Sequence changes in a minibinder against a Bacteroidales L,D-transpeptidase

Target, the L,D-transpeptidase (possibly a single domain): MLLPGAAALGSGPGEPYIIIDKQQLTLTLYDTDSTAVKTYRIACSKYYGPKIRKGDNKTPEGTFKINQLLNARGLSHDFGDGKGPIRGAYGPWFLRLDVPGFNDIGIHGTHLPESIGTRATEGCIRLTNDDITDLKARVKVGTEVTILPDDINAQ

Starting binder: MKKKIKEFKIHLIFYGDKLYVSFEPIFDDGSRPQSPNYYLPLDEMSEEELEKKVEELVKKEIEELEKKYGVPVKITEIYIRHPKPR

The predicted pose of the binder on its target:
């Protein structure tokens, strides 16, 4: 009897939560009754499967929490393509996730809205700038985020 | 002095035709070791088979954490979620 009272202990945490579906490329916010509040289209990593090492360009899988809500408006990113840093590459917000072993994974906006709905990132989750702004207003530090496994055979 | 595992949370999410099982061990300094995740097919397993399999996975993870870190591990919370269809 390893899980004594599992049904009795199995109540939710009483907080809104996020599920990210890497197969459907959606991020859904659920309320405390597990009713979908809003579903956003996303981009995630080009390569399928869980993140297991630095630089593998994969979106991690598991249950995490937002540990920081960072104003990202002044941030730039160098994509390594010879064009130099791109200001606004993260859009207005970066919602950092507490991914074990990796401190650079989060949910953020983008300067490439056409990438939404595709697998085009180095590991983070992209939303449009309007959508990340809407999401940021609905979440807080401690909001639970589950990133579901993708189908590794679909690569 | 070995770090203690302060919390060990289990997440069960009924999503579509799968049960997603994930583990959240937390050291007393707030850091998290990596842990495995599992999908279990709801359309191929009875409720009793799912419960037994979840119990096996939890027991296995506790044993692996205790072996790797040399500290006792106790379940502190179990979260069960049923996201409703959109």
């Amino acid at each position: 009897m390893l899980l004594p009272g599992a049904a009795a202990l199995g109540s939710g945490p009483g907080e809104p939560y996020i599920i990210i579906d890497k197969q459907q490329l959606t991020l859904t916010l659920y309320d405390t009754d597990s009713t979908a509040v809003k579903t956003y289209r996303i981009a995630c990593s080009k390569y399928y499967g869980p993140k297991i090492r630095k630089g593998d360009n994969k979106t991690p899988e598991g249950t995490f929490k937002i540990n920081q809500l960072l104003n990202a408006r002044g941030l730039s990113h160098d994509f390594g393509d010879g064009k130099g840093p791109i200001r606004g590459a993260y859009g207005p917000w970066f919602l950092r996730l507490d991914v074990p072993g990796f401190n650079d994974i989060g949910i953020h906006g983008t300067h490439l809205p056409e990438s939404i709905g595709t697998r085009a990132t180095e590991g983070c989750i992209r939303l449009t700038n309007d959508d990340i702004t809407d999401l940021k207003a609905r979440v807080k530090v401690g909001t639970e985020v589950t990133i579901l496994p993708d189908d590794i055979n679909a690569q | 002095m070995k770090k203690k595992i302060k919390e060990f949370k289990i997440h069960l999410i009924f999503y579509g035709d799968k049960l997603y099982v994930s583990f959240e061990p937390i050291f007393d300094d707030g850091s998290r070791p990596q842990s495995p995740n599992y999908y279990l097919p709801l359309d191929e397993m009875s409720e009793e088979e799912l419960e037994k399999k979840v119990e096996e996975l939890v027991k296995k993870e506790i044993e692996e954490l205790e072996k790797k870190y040399g500290v006792p591990v106790k379940i502190t919370e179990i979260y069960i979620r049923h996201p409703k269809p959109r």

All structures and outcomes here are computed predictions, and none has been measured.

What does E55→Y, in the binder's first helix, do to the starting design?

Result: Predicted affinity is essentially unchanged, so the starting design remains the incumbent, the best so far. E55 rests against target L2 and L3, whereas tyrosine finds no lasting partner. The glutamate's contact appears dispensable.

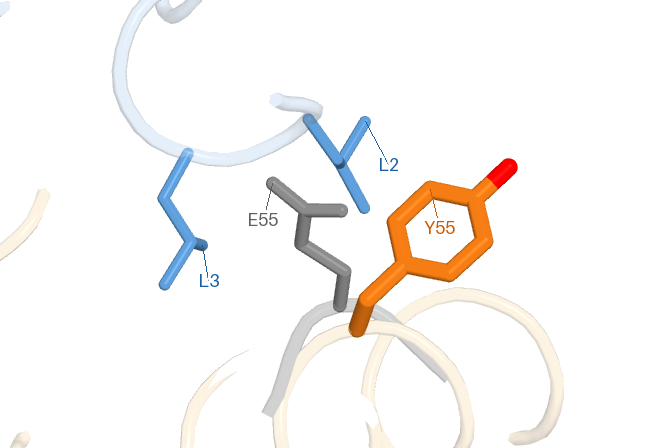
E55→Y beside target L2 and L3, with the old side chain gray, the new one orange and target residues blue. Only one of the repeated predictions is pictured each time, with dashes for its possible hydrogen bonds; the discussion ignores those that don't recur across predictions.

How does a design with Y20→K, in the binder's second strand, compare with the incumbent?

Result: Predicted affinity decreases sharply, and Y20 stays. Tyrosine lies against target T146, L148 and P149 and hydrogen-bonds to the G62 backbone. Lysine keeps only T146 and adds a hydrogen bond to target T63. The binder also shifts, pulling its H11 and I13 off their partners. A flexible, charged chain is probably a poor replacement for a broad ring on this largely nonpolar patch.

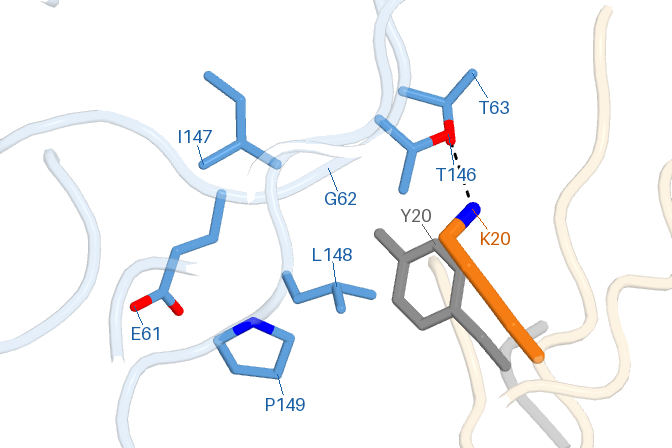
Y20→K with target G62, T63, T146, L148 and P149.

What follows from Q34→W + E55→D, in a binder loop and the first helix?

Result: The pair is computed to be neutral and is not kept. Q34 touches target P100 and hydrogen-bonds to its backbone, while tryptophan only grazes K51 and P100. Aspartate at 55 trades contact with target L2 and L3 for a hydrogen bond to the L2 backbone. Either both changes matter little or their effects cancel.

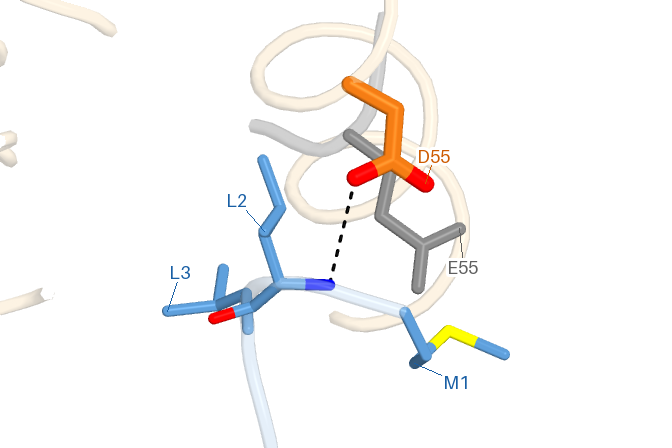
E55→D near target M1, L2 and L3.

How does the binder fare with V58→A + I78→V, in its first helix and fourth strand?

Result: Predicted affinity holds about level, and the incumbent stands. Alanine gives up the contact V58 makes with target L2 and L3. Valine at 78 settles against L3, which isoleucine only brushes, so one nonpolar contact may be compensating for another.

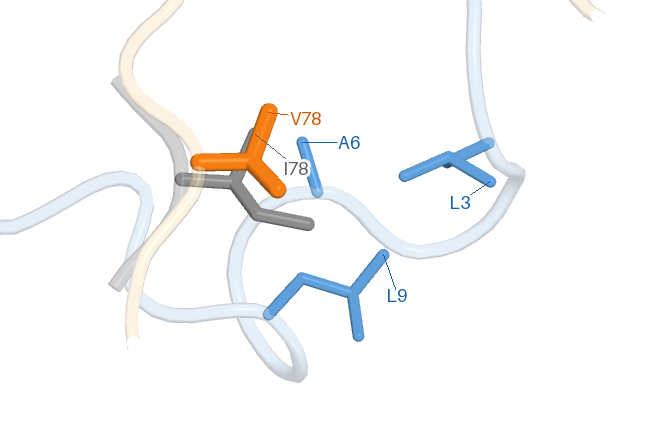
I78→V with target L3, A6 and L9.

What is the effect of Q34→P in the binder's loop?

Result: There is no appreciable change in predicted affinity, and Q34 is retained. Proline still sits against target P100 but cannot donate a hydrogen bond to its backbone, suggesting that this bond contributes little.

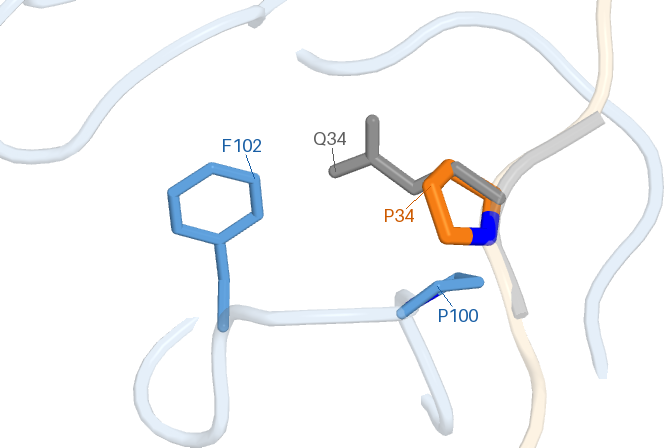
Q34→P beside target P100 and F102.

What happens with Y20→R in the second strand?

Result: The substitution is computed to be strongly unfavorable and is dropped. Arginine touches target G62 and T146 and hydrogen-bonds to T63, but loses the tyrosine's contacts with L148 and P149. Binder H11 and S22 also lose hold of T63. Both lysine and arginine leave the leucine and proline behind, which points to nonpolar coverage there as important, though the added charge may also hurt.

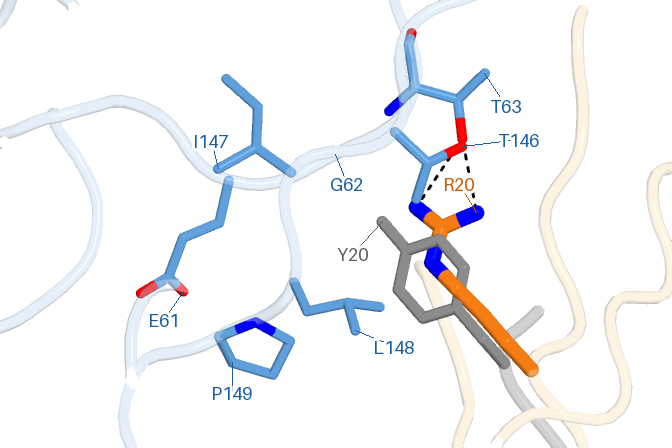
Y20→R with target G62, T63, T146, L148 and P149.

How does R32→L, in a binder loop, affect the design?

Result: Predicted affinity decreases, so R32 stays. Arginine forms a salt bridge with target D98, hydrogen-bonds to the T63 backbone and leans on P100. Leucine, shorter and uncharged, can make neither polar interaction and only skims D98 and P100. That loss is the likely cause.

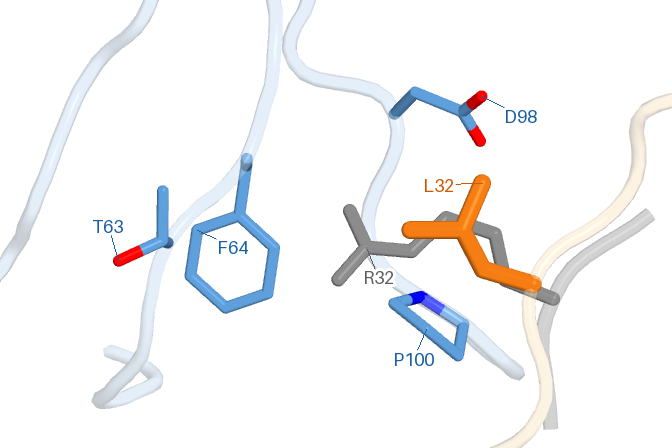
R32→L with target T63, F64, D98 and P100.

Where does E55→Q leave the design?

Result: It is computed to be about as favorable as the incumbent and is not adopted. Glutamine hydrogen-bonds to the backbone of target L2 in place of the glutamate's contact with L2 and L3. The negative charge seems unnecessary here.

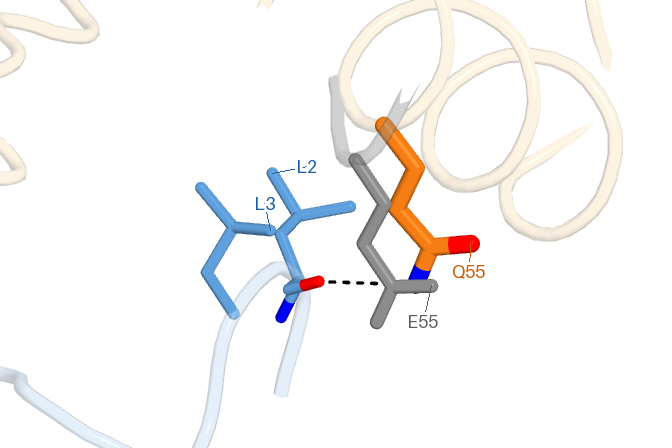
E55→Q beside target L2 and L3.

What comes of S22→Q in the binder's second strand?

Result: Predicted affinity hardly moves, and serine stays. S22 hydrogen-bonds to target T63. Glutamine does too, and also reaches the T63 backbone and G62. Meanwhile, binder Y20 loses its links to target G62 and T146, and binder E24 loses its salt bridge with K65. The gains may simply be offset by these losses.

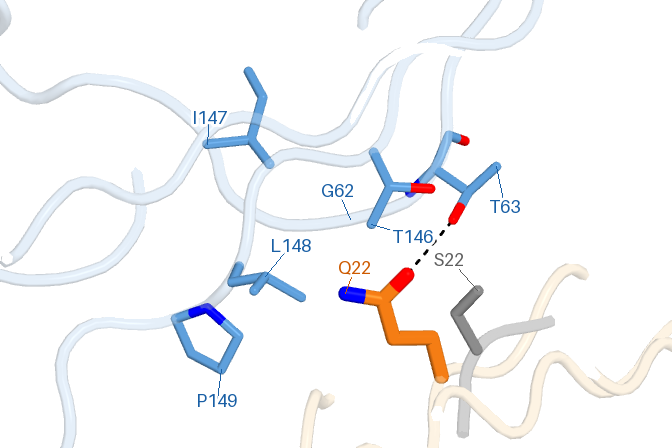
S22→Q with target G62, T63 and T146.

How does the binder respond to I13→Q in its first strand?

Result: This substitution is computed to be unfavorable and is discarded. Isoleucine lies against target T146, and glutamine keeps that contact while adding a hydrogen bond. The contacts alone do not explain the decline. One possibility is that the bond fails to repay the cost of taking a polar amide out of water. Branched isoleucine also suits a strand well.

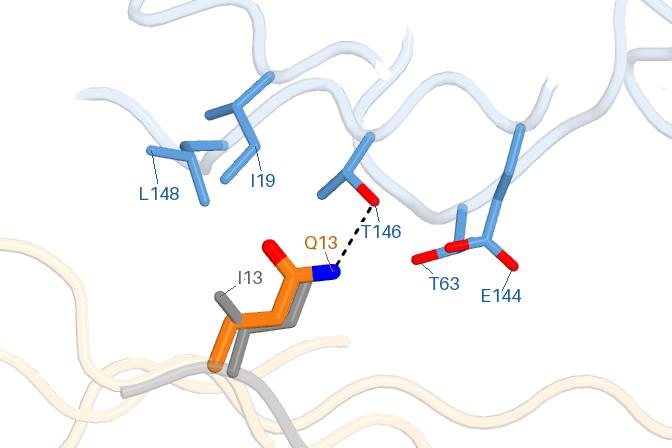
I13→Q with target I19, T63, E144, T146 and L148.

What does E55→W do in the first helix?

Result: The change is neutral for predicted affinity, and the starting design is still the incumbent. Tryptophan touches target L3 but not L2, which binder E51 now contacts. Acidic, amide and aromatic residues all appear tolerated at binder position 55.

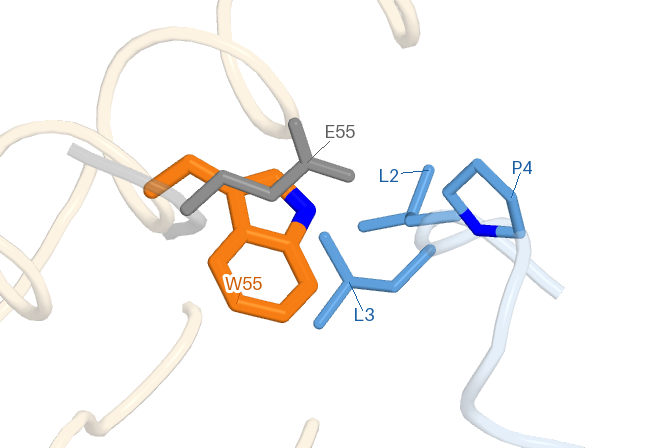
E55→W with target L2, L3 and P4.

What is the outcome of H82→R, in the loop after the binder's fourth strand?

Result: Predicted affinity increases, and this design becomes the incumbent. Direct contacts do not account for the gain, since histidine only grazes target Y17 and S34, and arginine only S34. The effect may be indirect: binder K84 gains a backbone-to-backbone hydrogen bond with target A36, and binder S22 bonds to the T63 backbone. Binder Y20 lets go of target G62 and T146, so those contacts seem less important than its hold on L148 and P149.

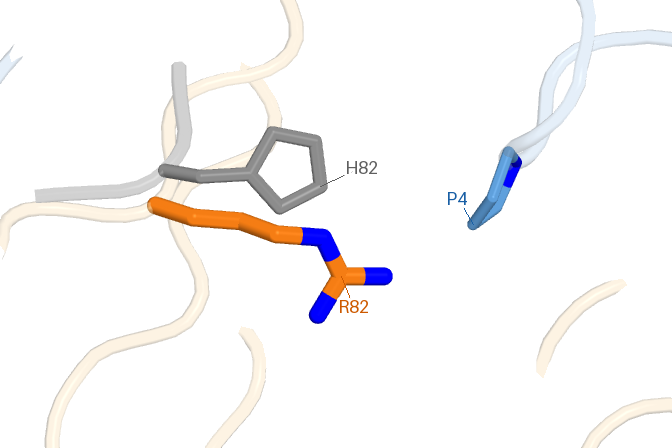
H82→R shown with target P4.

With R82 in place, how does N37→T + Y79→I, in a loop and the fourth strand, compare?

Result: The pair is computed to be favorable, and both substitutions join the incumbent. N37 hydrogen-bonds to the backbone of target E61, whereas threonine rests against P149, a plausible partner for its methyl group. Y79 contacts target G12 and P13, but isoleucine has no steady partner and might instead help by favoring the strand. Neither substitution is tested alone, so neither can take the credit.

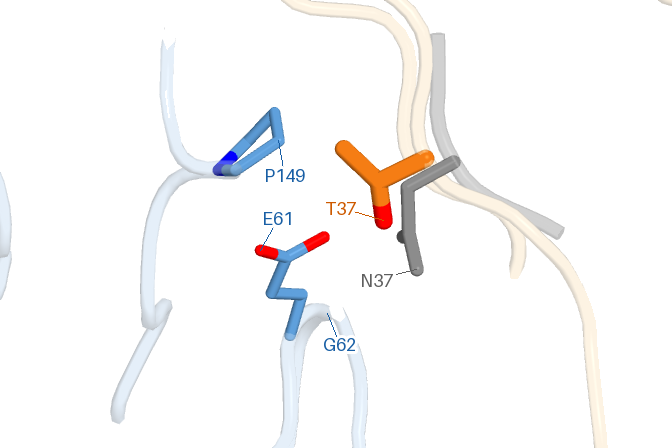
N37→T with target E61, G62 and P149.

What happens when the incumbent receives R32→L + R86→Y, in a loop and at the binder's C terminus?

Result: A large decrease in predicted affinity follows, and both are rejected. Leucine touches target P100 but again forfeits the D98 salt bridge and the T63 backbone bond. At 86, arginine and tyrosine alike make only glancing contact, and binder K84 loses its backbone bond to target A36. The earlier R32→L design suggests that position 32 bears part of the cost. Because the incumbent has since changed, the rest cannot be assigned to R86→Y with confidence.

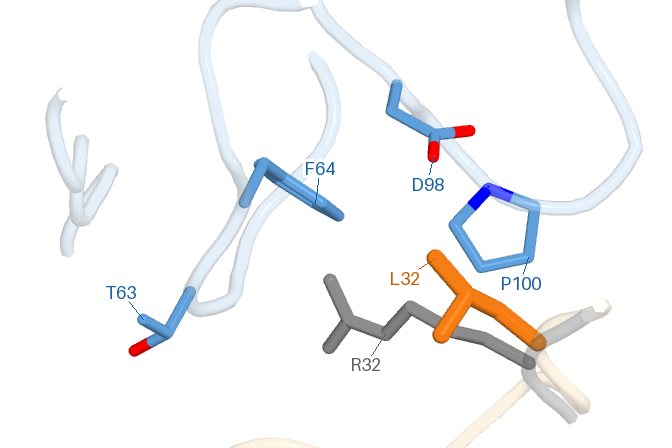
R32→L with target T63, F64, D98 and P100.

How does K18→M, in the binder's second strand, change the design?

Result: Predicted affinity stays about the same, and K18 is kept. Lysine lightly brushes target D151, while methionine lies against I152, as binder Y39 now does too. This extra nonpolar contact brings no clear benefit.

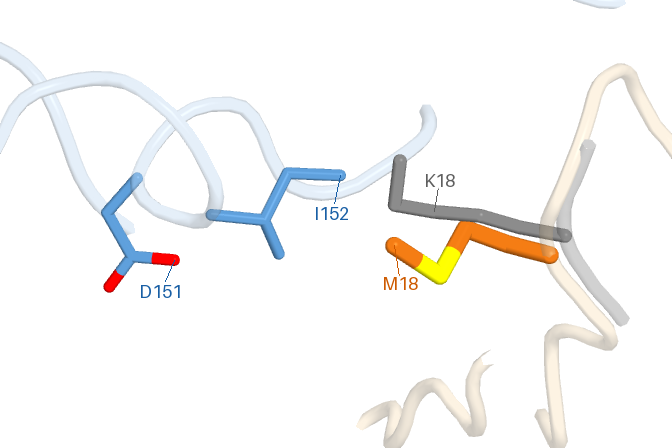
K18→M beside target D151 and I152.

The best design overall carries N37→T + Y79→I + H82→R, and its predicted affinity exceeds that of the starting binder.

Final binder: MKKKIKEFKIHLIFYGDKLYVSFEPIFDDGSRPQSPTYYLPLDEMSEEELEKKVEELVKKEIEELEKKYGVPVKITEIIIRRPKPR

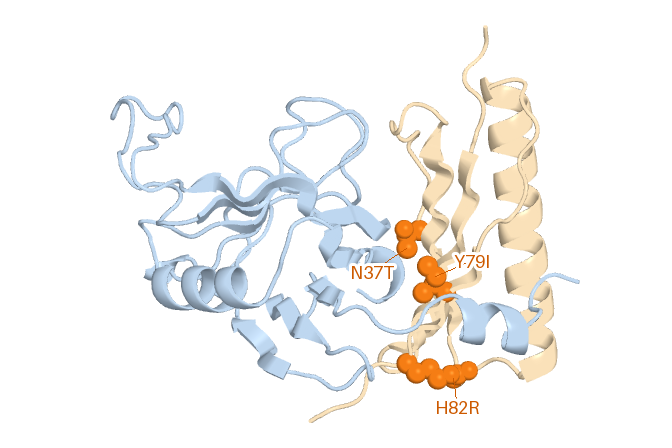
The final complex, with the target pale blue, the binder pale orange and side chains that differ from the start as orange spheres.

Against this target, the predictions favor nonpolar coverage of T146, L148 and P149, alongside a few well-placed polar groups. The clearest preferences are for the tyrosine ring at binder position 20, against target L148 and P149, for isoleucine at 13, against T146, and for arginine at 32, reaching D98 and the T63 backbone. They also favor arginine at 82, for reasons that remain unclear, and threonine at 37 together with isoleucine at 79.

The modelled interface further includes binder Y15 against target I19, D21 and L148, salt bridges from binder E24 and R81 to target K65 and E144, and backbone pairing of binder K84 with target S34 and A36. These binder residues are never substituted, so their importance is untested. Positions 18, 22, 34 and 55 tolerate the substitutions tried, as do 58 and 78 when changed together.

The predictions argue against a long, positively charged side chain at binder position 20, a polar amide at 13 and leucine in place of the arginine at 32. They also caution against valuing a new hydrogen bond for its own sake, since the replacements at 13 and 20 each form one and still lower predicted affinity.